# A two-helix minibinder against an IS110 family transposase

The binder covers a mostly helical surface of an IS110 family transposase from Pseudomonadota, where exposed hydrophobic side chains lie among positively charged ones.

Target sequence: PNGMVCSIQPAMLEPASRRLIMTQAQIYIYGIDLGKNWFHLVAMDRMEQVLTKQKLTRSQLKQFISTTPPCRVAFGACPGSQYWGRLFQQAGFEPKIIPPQFVKPYLKSNKNDFNDATAIAEAGNRGTMRCVPLKSHEQLALQ

Starting binder: SEREEEYIRRKVALMDWFDEQEREIEREAERRGWSSEELSRRLENLIDEFGRRLSALREEYRQ

Here is the predicted structure of the unmutated complex.
């Protein structure tokens, strides 16, 4: 019952379940394209390989936060990025808000719904990327 | 484990609470005609409260 090694022996474990577990362990960063109605999320490893792609509603993105081990997460700077950045931070994630001009070089095609999220993940994967600071509650209240 | 599953269930429930509160704030903003700045302030206060509740929940399950 508590997930002992014998209970996950290969003969009884579905290959898809093992693949998902290993994929989660490899994830270095999520790139999230913050749309009005839809949120496109790309999981990427340190070698910049795309591991998963998910199209989420707003409610599904919130439940992603509650059910996912905290990790690096990147957004393109936009009106909603401070809100989401703070929400992810409160949940233990490490948010990175990337200016749009620094995302653009990573855009590959205009016809894939995940191109923006992939570019965001790629940009956030760079250790020298200059990110927009996440504003504190006090800074936001002064505005 | 059973305790770990309970912890996750309670985090999901907390996020459901946050989602409902967020929707209520948005409905109130529309009804009262709040500026975008006032709406943002209210939502940011809600995020702070979510963080406080999540921290308390995490501490409750600390070993």
């Amino acid at each position: 019952p508590n997930g002992m090694v014998c209970s996950i022996q290969p003969a009884m474990l579905e290959p898809a379940s093992r693949r998902l577990i290993m994929t989660q362990a490899q994830i270095y960063i999520y790139g999230i394209d913050l749309g009005k109605n839809w949120f496109h999320l790309v999981a990427m490893d340190r070698m910049e390989q795309v591991l998963t792609k998910q199209k989420l509603t707003r409610s599904q993105l919130k439940q992603f936060i509650s059910t996912t081990p905290p990790c690096r997460v990147a957004f393109g700077a936009c009106p909603g990025s401070q809100y989401w950045g703070r929400l992810f931070q409160q949940a233990g994630f490490e948010p990175k808000i990337i200016p749009p001009q620094f995302v653009k070089p990573y855009l590959k095609s205009n016809k894939n719904d995940f191109n923006d999220a992939t570019a965001i993940a790629e940009a956030g994967n760079r250790g020298t990327m200059r990110c927009v600071p996440l504003k504190s509650h006090e800074q936001l209240a002064l505005q | 484990s059973e305790r770990e599953e309970e912890y996750i269930r309670r985090k999901v429930a907390l996020m459901d609470w946050f989602d409902e509160q967020e929707r209520e704030i948005e409905r109130e903003a529309e009804r009262r005609g709040w500026s975008s700045e006032e709406l943002s302030r209210r939502l940011e206060n809600l995020i702070d409260e979510f963080g406080r509740r999540l921290s308390a929940l995490r501490e409750e399950y600390r070993q």

The binder's first helix lies against target Lys62 and Ile65, while its second crosses target Tyr83, Arg86 and Leu87. Every structure and outcome here is a computational prediction, with no laboratory measurement behind it. Substitutions are always in the binder, and each variant is built on and compared with the reference, the best design so far.

1. Asn45Leu replaces a hydrogen-bond partner of target His137, and Leu54Val shortens a side chain resting on target Ala91. Predicted recognition of the target is better, and this variant becomes the reference. Leu45 now packs against His137, while Val54 only grazes target Gln90 and Ala91. The new packing may explain the gain, though neither substitution is tested alone.

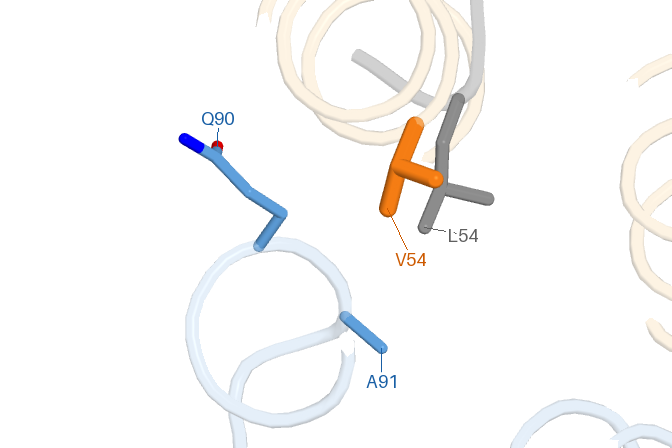
Leu54Val beside target Gln90 and Ala91, with the old side chain gray, the new one orange and target residues blue. Dashes in these pictures mark polar contacts in a single prediction; a bond that most other predictions lack is treated as absent in the text.

2. Phe18Tyr, Glu22Tyr, Glu44Gln and Gly51Tyr come together. On the target, Phe18 contacts Tyr83 and Leu87, Glu22 pairs with Arg58 and Lys62, Glu44 pairs with Arg86, and Gly51 brushes Gln90. This variant is predicted to be a much weaker binder than the reference. It has no reliable placement, plausibly because several salt bridges disappear at once.

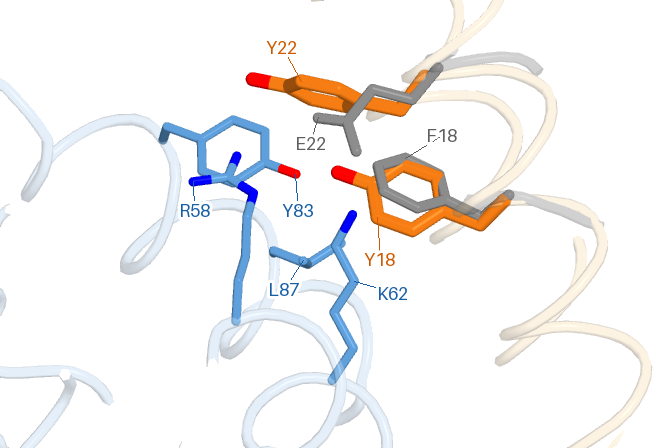
Glu22Tyr and Phe18Tyr near target Arg58, Lys62, Tyr83 and Leu87.

3. Met15Leu alters a residue lying against target Lys62 and Ile65, and Ser36Pro one without a steady contact. In silico, affinity declines sharply. No dependable complex emerges. Branched leucine may fit less well than flexible methionine, or proline may disturb the second helix.

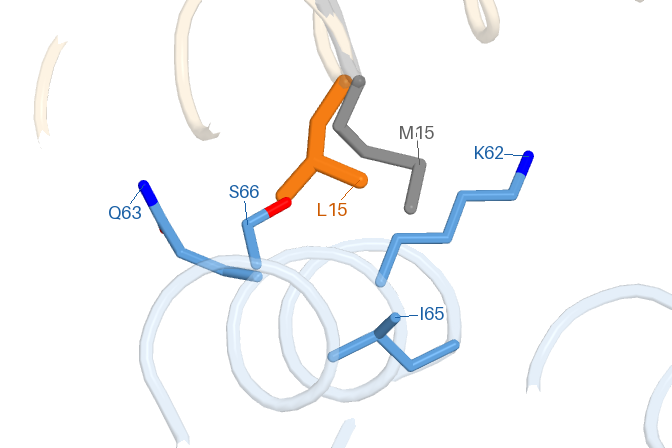
Met15Leu near target Lys62, Gln63, Ile65 and Ser66.

4. Ile8Ser and Lys11Leu change residues that skim target Thr67 and Ser66. Glu44Asn and Leu45Pro change the partners of target Arg86 and His137. Here the substitutions greatly lower predicted binding. Leu11 packs against Ser66 and Asn44 against Arg86 and His137, but the salt bridge is gone, and Ser8 and Pro45 make no lasting contact. The lost charge and a mid-helix proline probably outweigh contacts gained elsewhere.

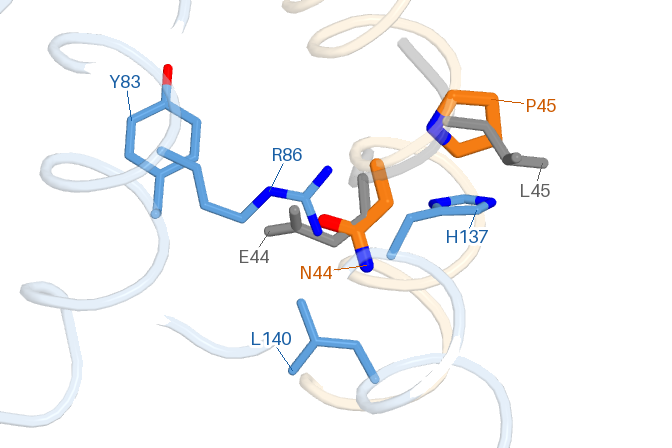
Glu44Asn and Leu45Pro near target Tyr83, Arg86, His137 and Leu140.

5. Ile8Phe and Gly51Lys enlarge residues at the fringes of target Thr67 and Gln90, while Phe18Met replaces the ring against target Tyr83 and Leu87. The variant shows far poorer modelled binding. Its position is uncertain, so crowding and lost aromatic packing are only possible explanations.

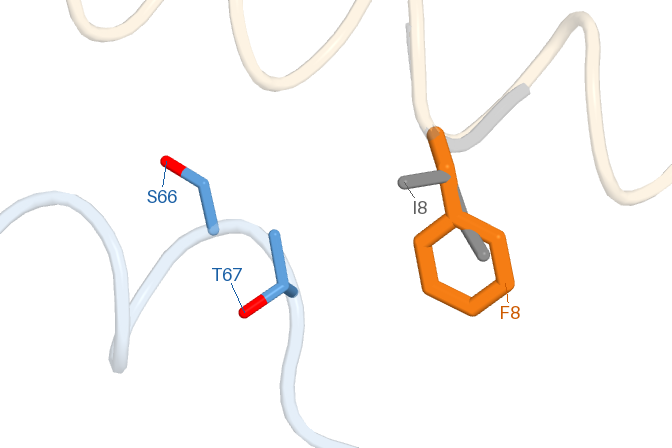
Ile8Phe beside target Ser66 and Thr67.

6. Ile8Ser, Met15Asn, Glu44Tyr and Val54Ser are combined. Ile8 and Val54 touch the target lightly, whereas Met15 covers target Lys62 and Ile65 and Glu44 meets target Arg86 and Leu140. Predicted recognition is much poorer, with no settled binding mode. Polar asparagine may be a poor replacement for methionine's hydrophobic surface.

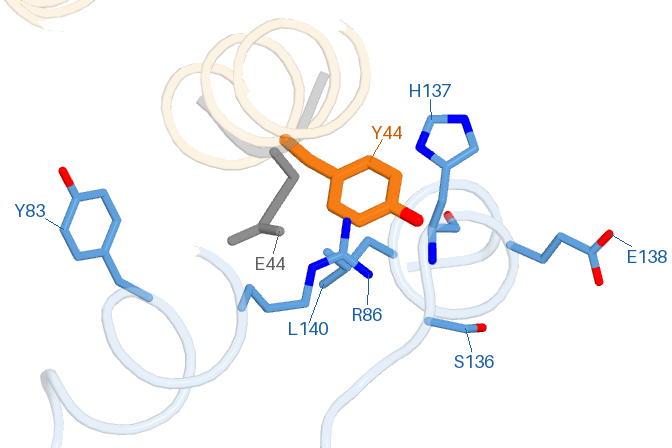
Glu44Tyr near target Tyr83, Arg86, His137 and Leu140.

7. Ile8Tyr and Lys11Leu alter light contacts with target Thr67 and Ser66, and Asp48Ala replaces a salt-bridge partner of target Arg86. This variant is expected to be a far weaker binder. It cannot be placed with confidence, and the missing carboxylate is one plausible cause.

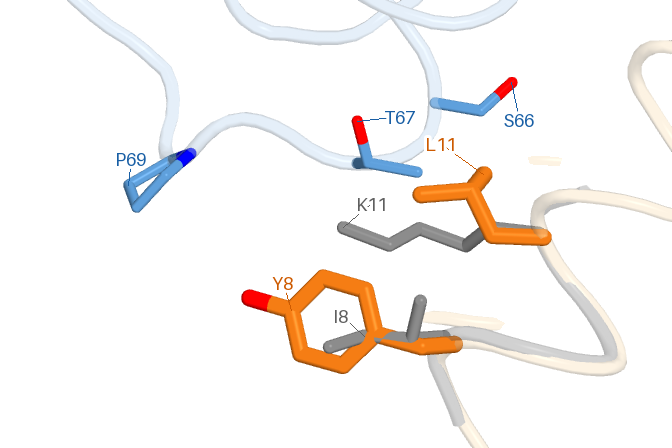
Ile8Tyr and Lys11Leu near target Ser66, Thr67 and Pro69.

8. Phe18Ala and Phe50Met replace both rings on target Leu87. Glu22His changes the partner of target Arg58 and Lys62, and Val54Glu a residue near target Ala91. Computed affinity falls steeply relative to the reference. No clear pose remains, perhaps because hydrophobic packing and charge pairing suffer together.

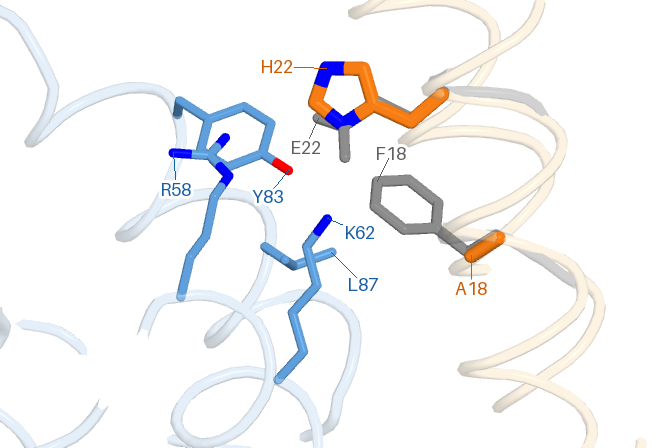
Glu22His and Phe18Ala near target Arg58, Lys62, Tyr83 and Leu87.

9. Asp19Ser replaces a residue salt-bridged to target Lys62, and Ile47Tyr one nestled against target Tyr83 and Arg86. Here the pair lowers predicted binding severely. The new contacts are unresolved, but tyrosine may be too large for this central position.

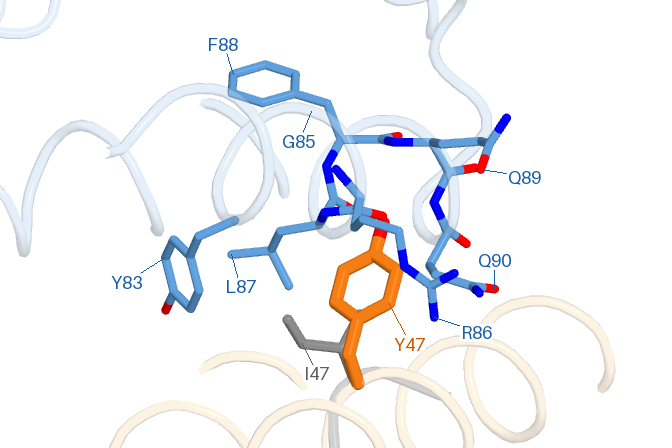
Ile47Tyr near target Tyr83, Arg86, Leu87 and Gln90.

10. Val12His, Phe50Val and Val54Tyr come next. Val12 skims target Gln63, Ser66 and Thr67, Phe50 rests on target Leu87, and Val54 borders target Gln90 and Ala91. The variant shows much poorer predicted binding and no convincing pose. Valine may fail to reach Leu87, or the larger neighbors may crowd the edge.

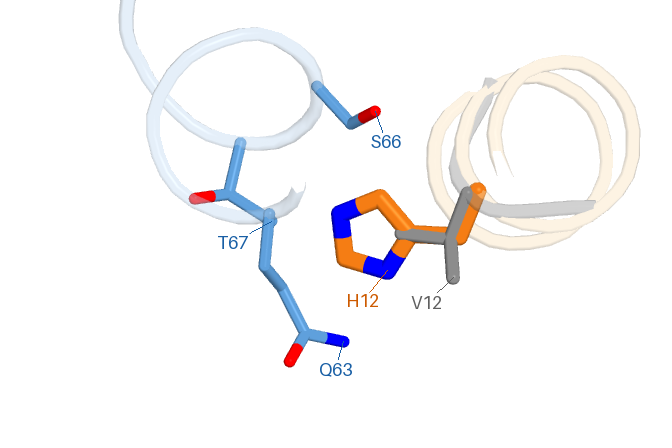
Val12His beside target Gln63, Ser66 and Thr67.

11. Glu4Leu, outside the interface, accompanies Met15Leu, Glu44Gln and Leu45Asn, whose original residues meet target Lys62 and Ile65, Arg86 and Leu140, and His137, respectively. Modelled recognition is far poorer, and the binder's placement is uncertain. Met15Leu and Glu44Gln each appear in an earlier setback, which casts suspicion on both without isolating either.

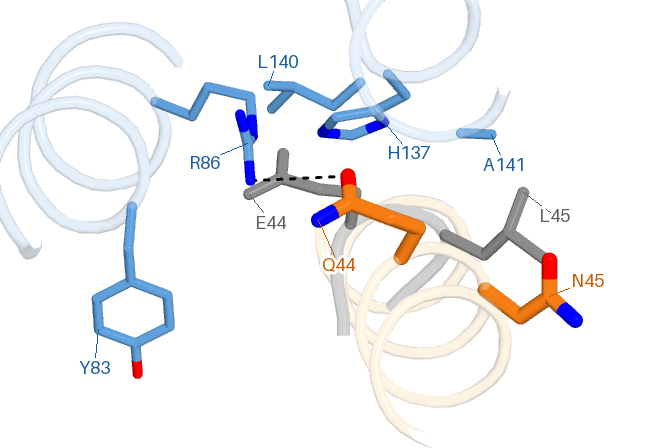
Glu44Gln and Leu45Asn near target Tyr83, Arg86, His137 and Leu140.

12. Lys11Phe and Val54Ala alter peripheral contacts, Ile47Tyr the contact with target Tyr83 and Arg86, and Phe50Pro the contact with target Leu87. This variant is predicted to be a much weaker binder. With no trustworthy complex to inspect, the likely liabilities are bulk at position 47 and a proline that both removes a ring and interrupts helical hydrogen bonding.

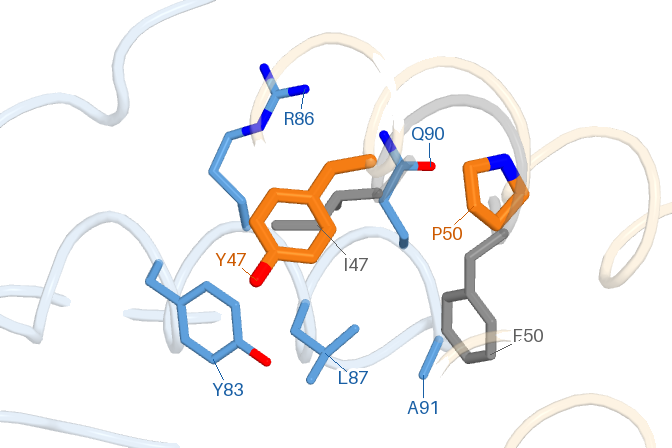
Ile47Tyr and Phe50Pro near target Tyr83, Arg86, Leu87, Gln90 and Ala91.

13. Glu5Arg and Glu30Arg reverse charges that lack steady target contacts. Glu44Phe replaces the acid that pairs with target Arg86 and leans on target Leu140. In silico, affinity improves, and this variant becomes the reference. Phe44 lies against target Gln82, Tyr83, Arg86 and Leu140, and binder Asp48 gains a hydrogen bond to target Gln90. Broader packing probably repays the lost salt bridge, although the new arginines, still off the interface, may contribute. The similar tyrosine in variant 6 comes with other changes that could mask such a benefit.

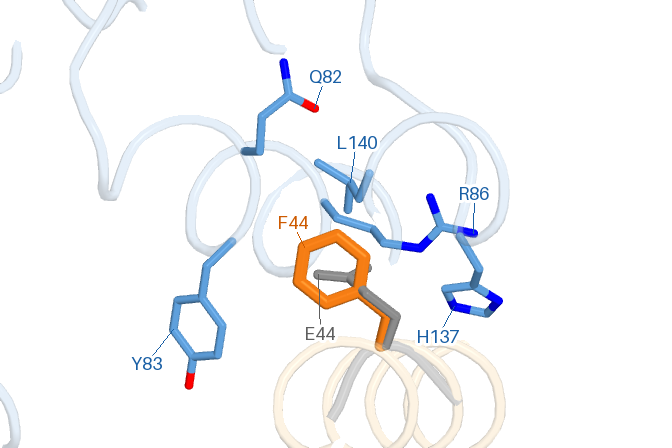
Glu44Phe among target Gln82, Tyr83, Arg86, His137 and Leu140.

14. Asp19Met replaces a salt-bridge partner of target Lys62, and Leu45Asp the residue against target His137. Ser40Glu and Ser55Ala change serines with no stable contact. Here the substitutions raise predicted binding, and all are carried forward. Met19 packs along Lys62, Glu40 forms a salt bridge with target Lys135, and Asp45 and Ala55 hold no steady contact. Binder Asp16 gains a hydrogen bond to target Gln63, while binder Glu22 loses its bridge to target Arg58. The new charge pair and packing on lysine's hydrocarbon stem may outweigh the losses.

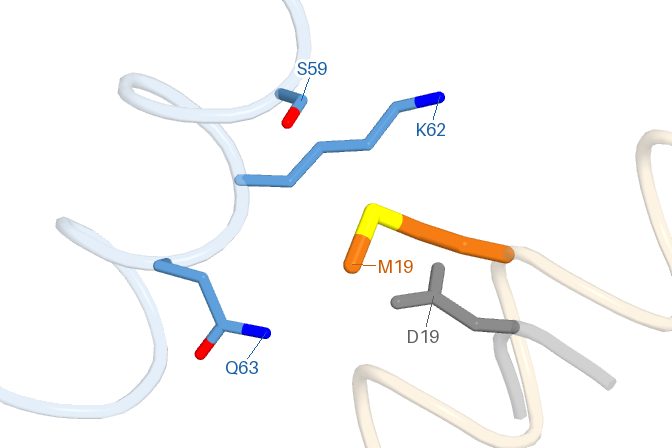
Asp19Met beside target Ser59, Lys62 and Gln63.

15. Ser1Met and Arg5Tyr lie off the interface. Phe18Glu replaces a ring against target Lys62 and Leu87, and Phe50Tyr adds a hydroxyl to another ring on Leu87. The variant shows far poorer computed binding and no well-defined pose. Placing a charge against leucine is a likely cost.

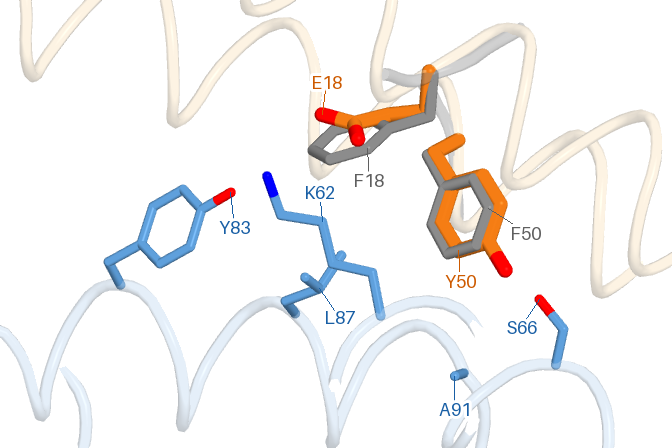
Phe18Glu and Phe50Tyr near target Lys62, Ser66, Tyr83, Leu87 and Ala91.

16. Glu4Asn changes a residue away from the interface, and Ile47Trp one surrounded by target Tyr83, Arg86, Leu87 and Gln90. Predicted recognition is much poorer, without a reliable arrangement of the chains. Together with both tyrosine variants, this suggests that position 47 has little room for a large ring.

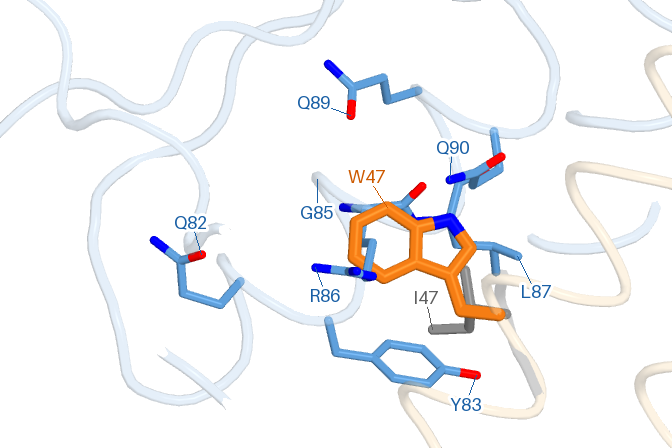
Ile47Trp among target Tyr83, Arg86, Leu87 and Gln90.

17. Glu40Asp shortens the partner of target Lys135, Val54Leu lengthens a residue grazing target Gln90 and Ala91, and Ala55Ser changes one without a steady contact. Predicted binding is about the same, so the reference stays. Asp40 loses the salt bridge, while Leu54 packs against Ala91. Binder Lys11 also hydrogen-bonds to the backbone of target Ser66, and binder Glu37 meets target Gln143, so gains and losses may cancel.

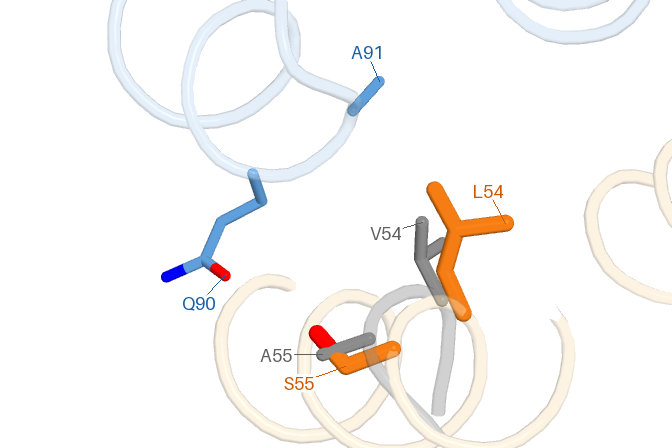
Val54Leu and Ala55Ser beside target Gln90 and Ala91.

The best design is variant 14, which is predicted to bind far better than the start. It accumulates Glu5Arg, Asp19Met, Glu30Arg, Ser40Glu, Glu44Phe, Asn45Asp, Leu54Val and Ser55Ala.

Final binder: SEREREYIRRKVALMDWFMEQEREIEREARRRGWSSEELERRLFDLIDEFGRRVAALREEYRQ

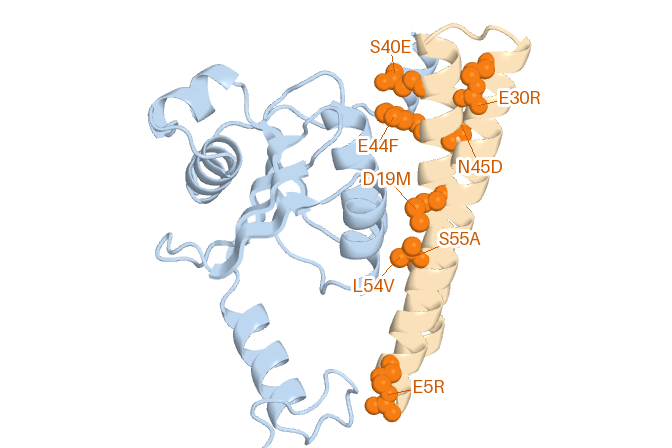
The final complex, with the target pale blue, the binder pale orange and side chains that differ from the start as orange spheres.

The predictions favor a closely fitted hydrophobic center: binder Met15 on target Lys62 and Ile65, Phe18 and Phe50 on target Leu87, and a compact Ile47 against target Tyr83 and Arg86. The target's charged residues also offer packing surface, which binder Met19 uses on Lys62 and binder Phe44 on Arg86. Around this center, the favored design keeps acids, pairing Glu22, Glu40 and Asp48 with target Lys62, Lys135 and Arg86, respectively, although the Glu40 pair appears replaceable. Binder position 45 needs no steady contact, and position 54 accepts valine or leucine.

The predictions disfavor variants with large rings at binder position 47, replacements for Met15, Phe18 or Phe50, loss of the acids at 22 or 48, or proline within the second helix. Because every variant combines substitutions, each of these preferences remains an inference.